The surface this nanobody covers on HicA, the toxin of a toxin-antitoxin pair, is made of helices and neighbouring loops, with hydrophobic side chains lying among mostly positive charges. Every structure and binding effect described here is computed rather than measured.

Target: MSVQKRKRELLRLAQAICPAATIEHSGHHLQITIRGPNGSRKVFCASTAGDHRDTKNIKRDILGAARATGLIAVNNNDRT

Starting nanobody: EVQLVESGGGLVQAGGSLRLSCVASGITIGDDINAWYRQPPGNERDWVATIVDDGTVLADSVKGRFTVSRDNAKNTLYLQMNSLEPEDTATYYCWDSEADIWGQGTLVTVSS

In silico complex, binder last:
């Protein structure tokens, strides 16, 4: 899988949560910027194609960034 | 085989309501990132709403009118659409992030 295809796939994943998300090639890594009401966060991953476990880690990191920036609304009324 | 099948589309008057369903097979949607997109006639596919384990994210254009939910027992994703406007006319697609697949889509037409 080419770096260009990997960038498109990762951007689609990020933009499903954060429409303003961007992705840049930075050295040996891809840098995904997640932007929300409480600021922005960067998620880093390898620029070369990884296996399916790599994608699960990236998904977890994107969700963590989305929570940290306030994009995801909590659906239950659990305490803070 | 992994498959998503959308249903519930149709013709509705402006101000009306409609609930779309997306039934998944070959995957479990309850622990995944799932989304609804829509493609207005002659336009590109636009993001509408996303559901994760602990929250939802909605596009500004549908916030307050649409609600996304899941029923894990039925392995089904829902989109509740209220206060529909003609601008909501589109083919609606569900998407699963793990499989990176789309359904065939279900057409929603909102008339004034």
């Amino acid at each position: 899988m080419s770096v260009q295809k990997r960038k498109r796939e990762l951007l689609r994943l990020a933009q499903a949560i954060c429409p303003a998300a961007t992705i840049e090639h930075s050295g040996h890594h891809l840098q995904i910027t997640i932007r929300g009401p409480n600021g922005s966060r960067k998620v880093f991953c390898a620029s070369t194609a990884g296996d399916h476990r790599d994608t699960k880690n990236i998904k977890r990191d994107i969700l963590g960034a989305a929570r940290a920036t306030g994009l995801i609304a909590v659906n239950n009324n659990d305490r803070t | 085989e992994v498959q998503l099948v959308e249903s519930g589309g149709g013709l509705v008057q402006a101000g009306g309501s409609l609930r779309l369903s997306c039934v998944a097979s070959g995957i479990t949607i309850g622990d995944d990132i799932n989304a609804w997109y829509r493609q207005p006639p002659g336009n590109e596919r636009d993001w509408v709403a996303t559901i994760v384990d602990d929250g939802t994210v909605l596009a500004d254009s549908v916030k307050g009118r649409f609600t996304v939910s899941r029923d894990n027992a039925k392995n089904t994703l829902y989109l509740q659409m209220n206060s529909l406007e003609p601008e909501d006319t589109a083919t609606y697609y569900c998407w699963d992030s793990e499989a990176d697949i789309w359904g065939q889509g279900t057409l929603v037409t909102v008339s004034s």

Numbering runs sequentially along each chain, without an antibody scheme. At the start, binder Ile33, Trp47, Thr50, Val52, Val57 and Trp95 cover a patch that includes target Leu13, Ala16, Pro19, Leu63 and Ile72. Salt bridges join binder Asp32 and Glu98 to target Lys59, binder Asp54 to target Arg67, and binder Asp100 to target Arg12. Each candidate is compared with the reference, the best design so far.

The first candidate, Ile33Leu with Asp54Gly and Asp100Gly, is predicted to weaken binding. Its pose is uncertain, but glycine cannot form the salt bridges to target Arg67 and Arg12, and leucine reshapes the CDR1 side chain lying against target Lys59 and Leu63. The starting design remains the reference.

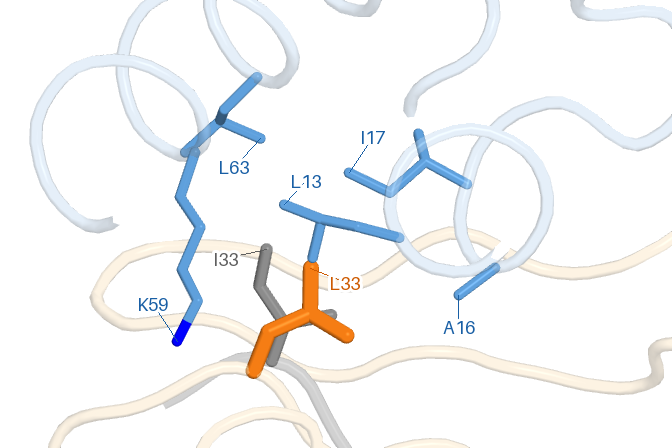
Ile33Leu, with the old side chain gray, the new one orange, and target residues including Lys59 and Leu63 blue. Only one of the repeated predictions is pictured each time, with dashes for its possible hydrogen bonds; only those that persist from model to model count as bonds in the text.

Gly55Lys, in CDR2, is predicted to weaken binding sharply. The glycine only grazes target Ile72, Ala73 and Asn75. No reliable pose emerges, though a long, positive side chain may be unwelcome near target Arg67.

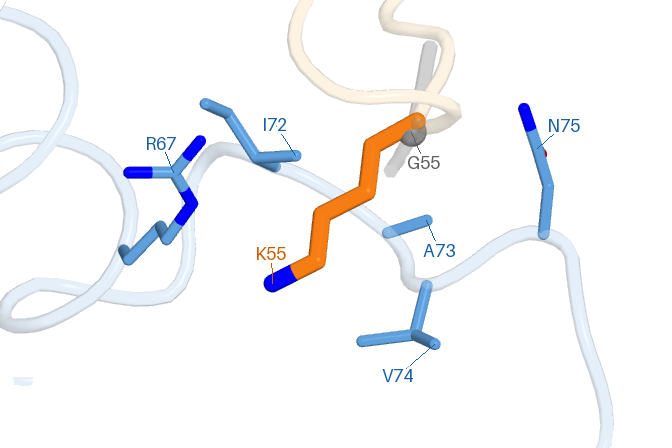
Gly55Lys overlaid on the reference pose, near target Arg67, Ile72 and Asn75.

Together, Thr50Pro, Val57Ile and Trp95Phe greatly weaken predicted binding, leaving the placement unresolved. Proline lacks the hydroxyl that can hydrogen-bond to the backbone of target Ala16, and phenylalanine offers target Arg12, Leu13 and Ala16 a smaller ring. Either could matter, as could extra bulk against target Ile72.

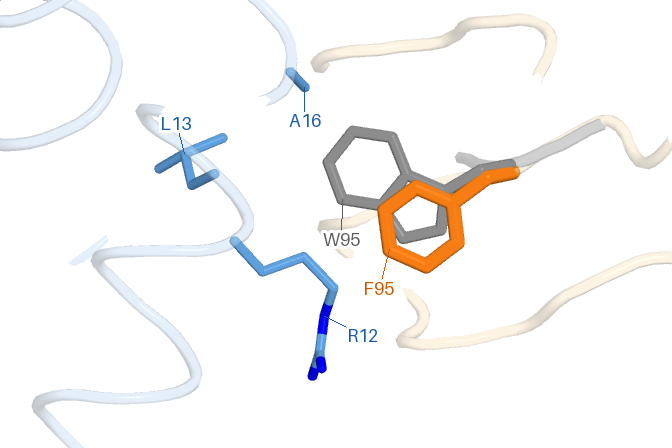
Trp95Phe overlaid on the reference pose, beside target Arg12, Leu13 and Ala16.

Asp100Glu, in CDR3, is predicted to weaken binding substantially. The aspartate pairs with target Arg12 while sitting close to the like charge of target Glu9. An extra methylene may upset that balance, although the new contacts cannot be assigned.

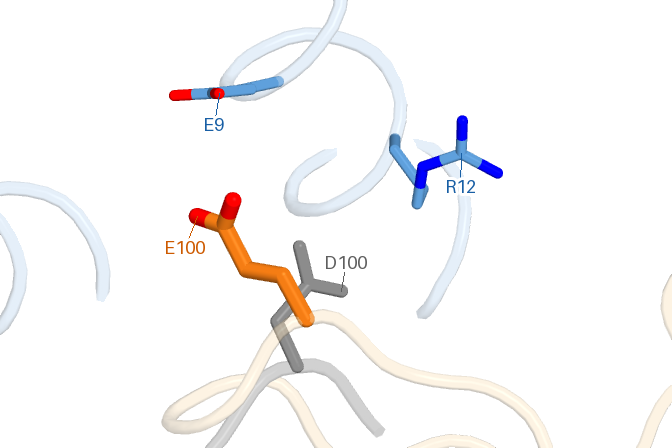
Asp100Glu with target Glu9 and Arg12.

With Ile33Ser, Val52Tyr and Glu98Tyr, predicted binding is far weaker. The candidate has no dependable pose. It replaces both aliphatic side chains touching target Leu63 and removes an acid paired with target Lys59, all plausible costs.

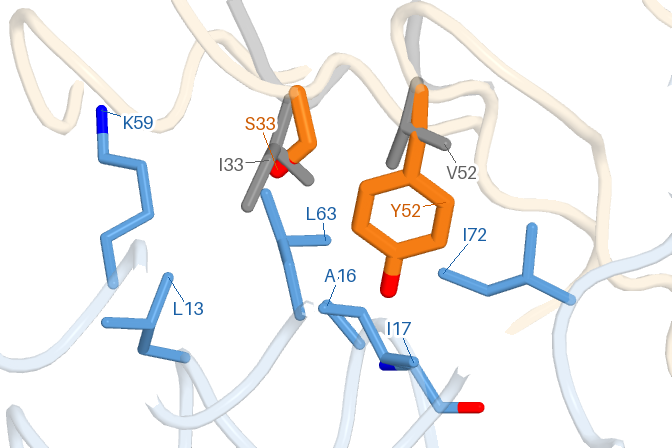
Val52Tyr and Ile33Ser overlaid on the reference pose, near target Lys59, Leu63 and Ile72.

Combining Ile33His, Asp54Lys and Gly55Asn is predicted to weaken binding severely. Lysine puts a positive charge where an acid meets target Arg67, and histidine makes a hydrophobic contact residue more polar. Without a trustworthy pose, these explanations remain inferences.

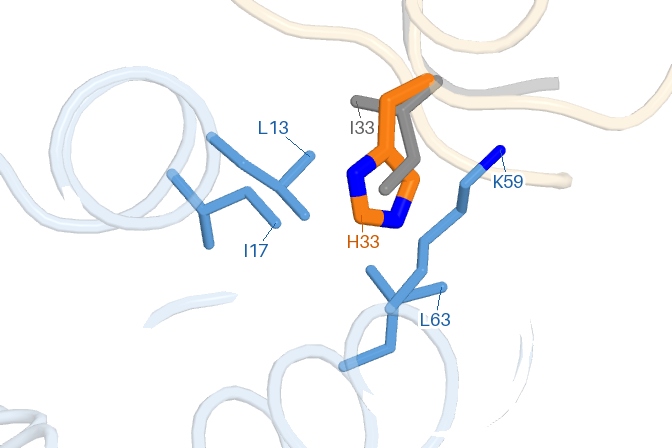
Ile33His overlaid on the reference pose, among target Leu13, Ile17, Lys59 and Leu63.

A candidate carrying Thr56Met, Trp95Glu and Ser97Gln is predicted to bind much more weakly and cannot be placed reliably. Binder Thr56 bonds to target Ala73 through its backbone, which methionine could also do. The likelier cost is a carboxylate replacing the indole against target Leu13 and Ala16.

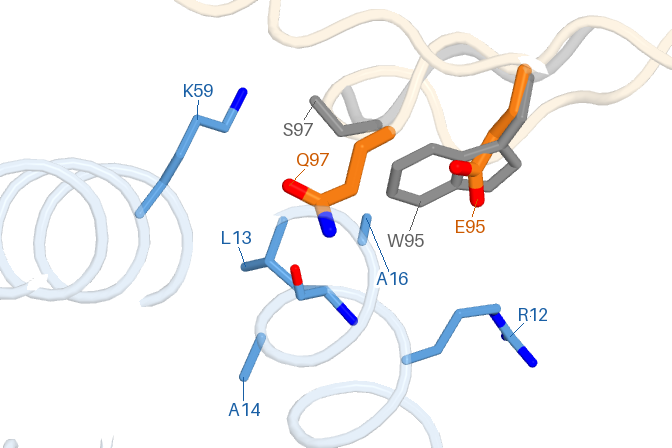
Ser97Gln and Trp95Glu overlaid on the reference pose, near target Arg12, Leu13 and Ala16.

Asp32Tyr, Ile33Leu and Thr50Met are predicted to weaken binding greatly. The new arrangement is unclear, but the mutations remove an acid paired with target Lys59 and a hydrogen-bond donor for target Ala16. Ile33Leu again comes with other mutations, so its own effect is unknown.

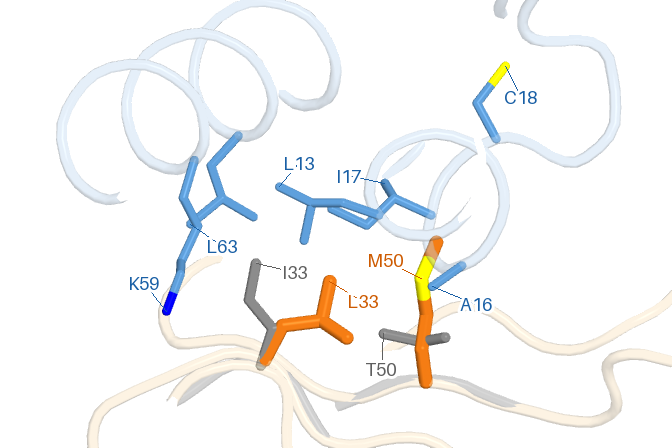
Ile33Leu and Thr50Met overlaid on the reference pose, near target Ala16, Lys59 and Leu63.

Ser97Tyr, in CDR3, is predicted to strengthen binding. Serine hardly reaches target Leu13 and Lys59, whereas tyrosine lies against target Arg12, Leu13 and Ala16 and hydrogen-bonds to that arginine through both backbone and side chain. Its ring probably covers helix surface that serine leaves open.

The binder also shifts. Its Ile33 trades target Leu63 for Ala16, its Val52 reaches target Ile17, and its Val57 meets target Leu71. Meanwhile, binder Asp32 loses its salt bridge and binder Thr50 its packing against target Ala16. This candidate becomes the reference.

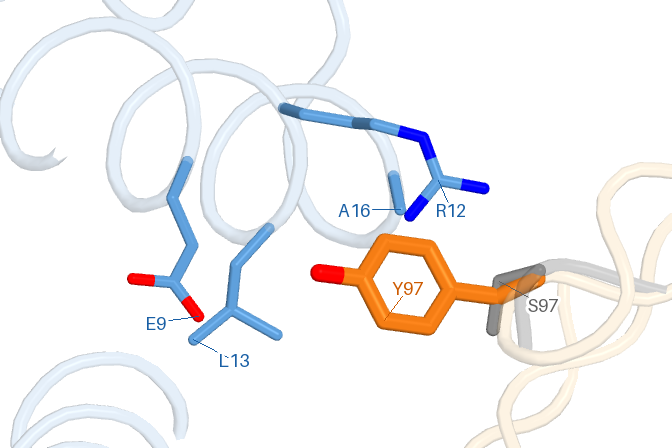
Ser97Tyr beside target Arg12, Leu13 and Ala16, with the old binder laid onto the new pose.

Adding Asp54Trp, Thr56Leu and Asp100Val weakens predicted binding considerably. No convincing pose results. Binder Thr56 now only skims the target, so losing the acids paired with target Arg67 and Arg12 seems the more likely cause.

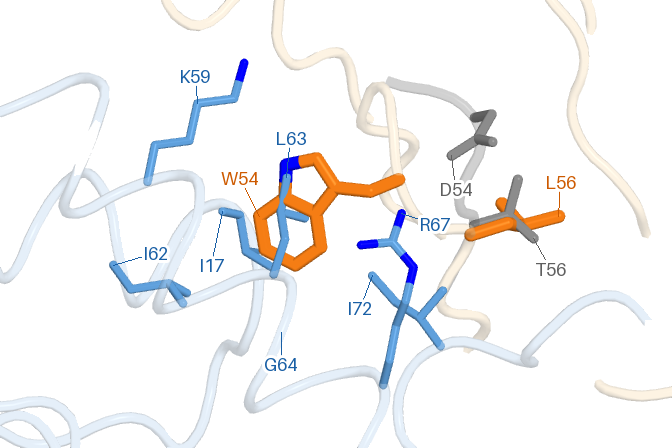
Asp54Trp and Thr56Leu overlaid on the reference pose, near target Leu63, Arg67 and Ile72.

Gly55Ser, Leu58Tyr and Glu98Phe together are predicted to strengthen binding. Serine settles against target Ile72, which glycine scarcely touches. Binder position 58 has no stable contact before or after, and position 98, by now without its salt bridge, gains only a glancing touch on target Arg12. The serine's packing may explain the gain, which comes despite binder Asp54 losing its bridge to target Arg67, but no mutation is isolated. All three enter the reference.

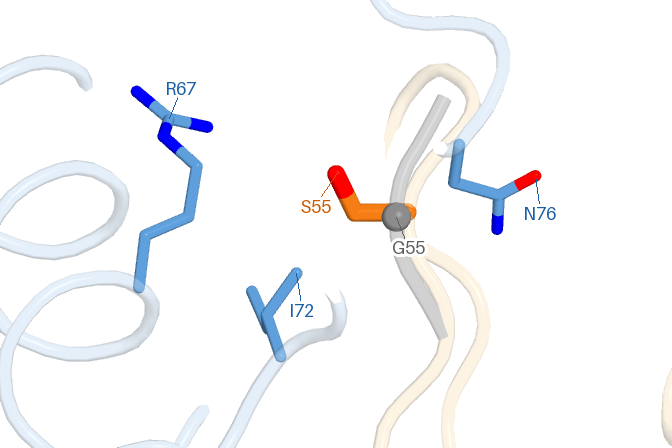
Gly55Ser with target Arg67, Ile72 and Asn76.

Tyr97Trp is predicted to weaken binding steeply. Tyrosine fits against target Arg12, Leu13 and Ala16, while the tryptophan candidate finds no clear pose. The larger ring may not fit, and it lacks tyrosine's hydroxyl.

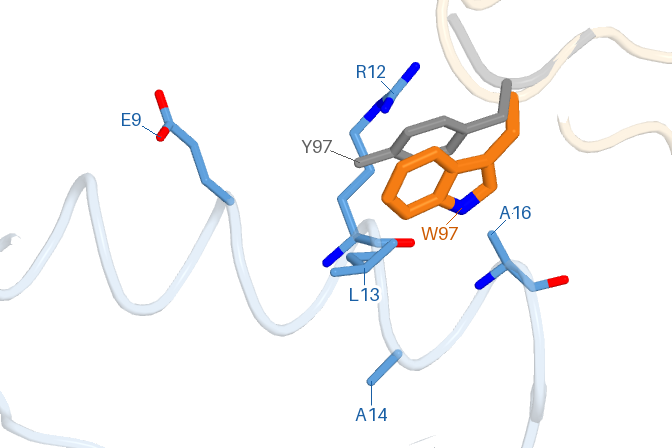
Tyr97Trp overlaid on the reference pose, beside target Arg12, Leu13 and Ala16.

With Ser55Ala, Val57Ala and Phe98Glu, predicted binding strengthens. Binder Ala55 still rests on target Ile72, suggesting that the hydroxyl is dispensable. Binder Ala57 keeps target Leu71 but releases Ile72, and the restored glutamate only brushes target Arg12, as phenylalanine does. Framework Trp47 now reaches target Leu71, perhaps because alanine leaves it room, while binder Val52 loses target Ile17. The three mutations are carried forward together.

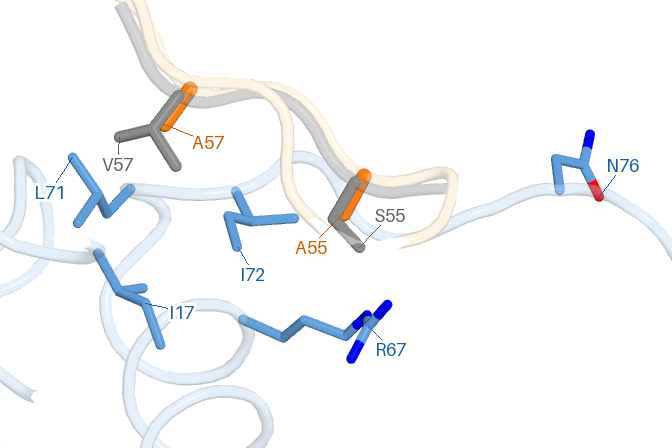
Val57Ala and Ser55Ala with target Arg67, Leu71 and Ile72.

The combination of Val52Ala, Trp95Thr and Asp100Asn is predicted to weaken binding greatly. Alanine still touches target Leu63, but threonine loses the indole's contact with target Ala16, and asparagine exchanges the salt bridge to target Arg12 for a hydrogen bond and packing. These losses apparently outweigh new packing of binder Ile33 against target Lys59 and a restored bridge from binder Asp54 to target Arg67.

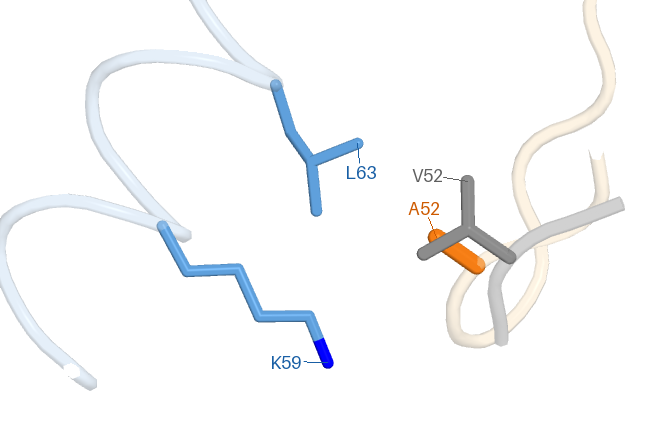
Val52Ala with target Lys59 and Leu63.

Tyr97Ile leaves predicted binding far weaker and the pose in doubt. A short, branched side chain probably cannot span target Arg12, Leu13 and Ala16 as the flat ring does. Given the tryptophan result, shape appears to matter more here than hydrophobicity alone.

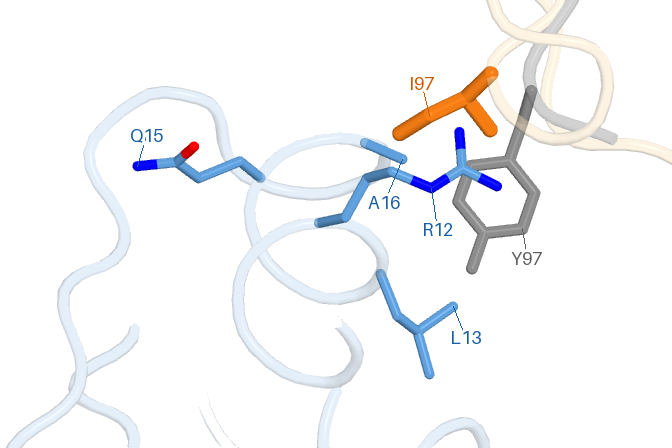
Tyr97Ile overlaid on the reference pose, beside target Arg12, Leu13 and Ala16.

Tyr58His, Tyr97Arg and Glu98Asp are predicted to weaken binding sharply, with no secure placement. Binder Tyr58 and Glu98 make only marginal contact, so suspicion falls on arginine, which removes the ring and brings positive charge toward target Arg12.

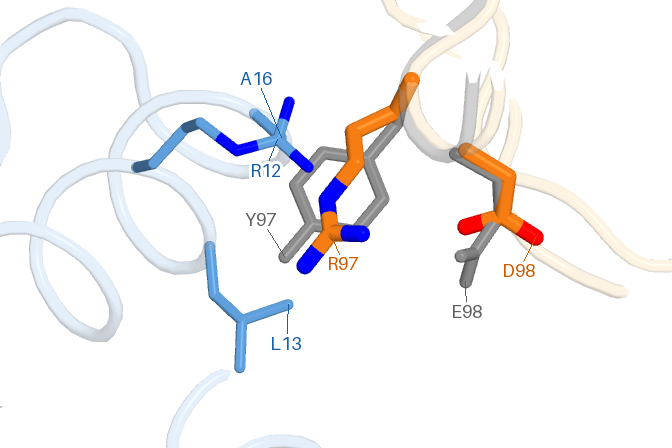
Tyr97Arg and Glu98Asp overlaid on the reference pose, near target Arg12, Leu13 and Ala16.

Thr50Ser, in CDR2, is predicted to weaken binding by a wide margin. Threonine now barely meets target Ala16, whereas serine hydrogen-bonds to its backbone, and binder Val52 regains target Ile17. The contacts do not explain this result.

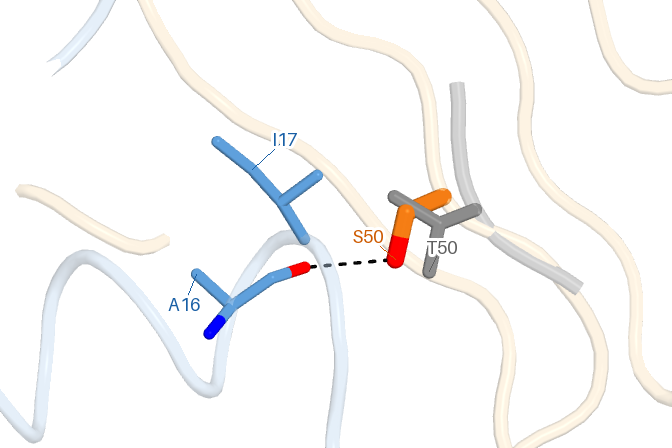
Thr50Ser with target Ala16 and Ile17.

The best design overall carries Gly55Ala, Val57Ala, Leu58Tyr and Ser97Tyr. It is predicted to bind far more strongly than the starting nanobody, with moderate confidence in the modelled interface.

Final nanobody: EVQLVESGGGLVQAGGSLRLSCVASGITIGDDINAWYRQPPGNERDWVATIVDDATAYADSVKGRFTVSRDNAKNTLYLQMNSLEPEDTATYYCWDYEADIWGQGTLVTVSS

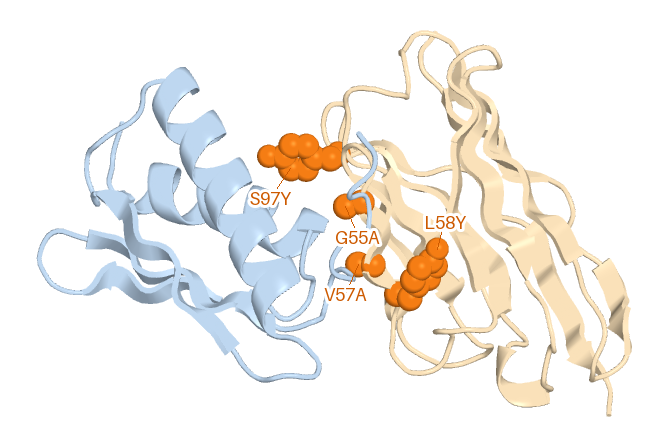
The final complex, with the target pale blue, the binder pale orange, and side chains that differ from the start as orange spheres.

For this target, the predictions most clearly favor tyrosine at binder position 97, covering target Arg12, Leu13 and Ala16, and aspartate at 100, paired with that arginine. Hydrophobic contacts surround them: binder Trp95 on target Ala16, binder Ile33 on target Ala16 and Ile17, binder Val52 on target Leu63, and binder Trp47 on target Pro19 and Leu71. Binder Asp53 supplies the salt bridge to target Lys59. Small side chains at binder positions 55 and 57 appear to suit the target loop at Leu71 and Ile72, although those gains come from combined mutations.

The predictions disfavor tryptophan or isoleucine at binder position 97, lysine at 55, and every tested combination that replaces Ile33 or Trp95. They also favor leaving binder Thr50 and Asp100 alone, since even the close substitutes serine and glutamate greatly weaken predicted binding.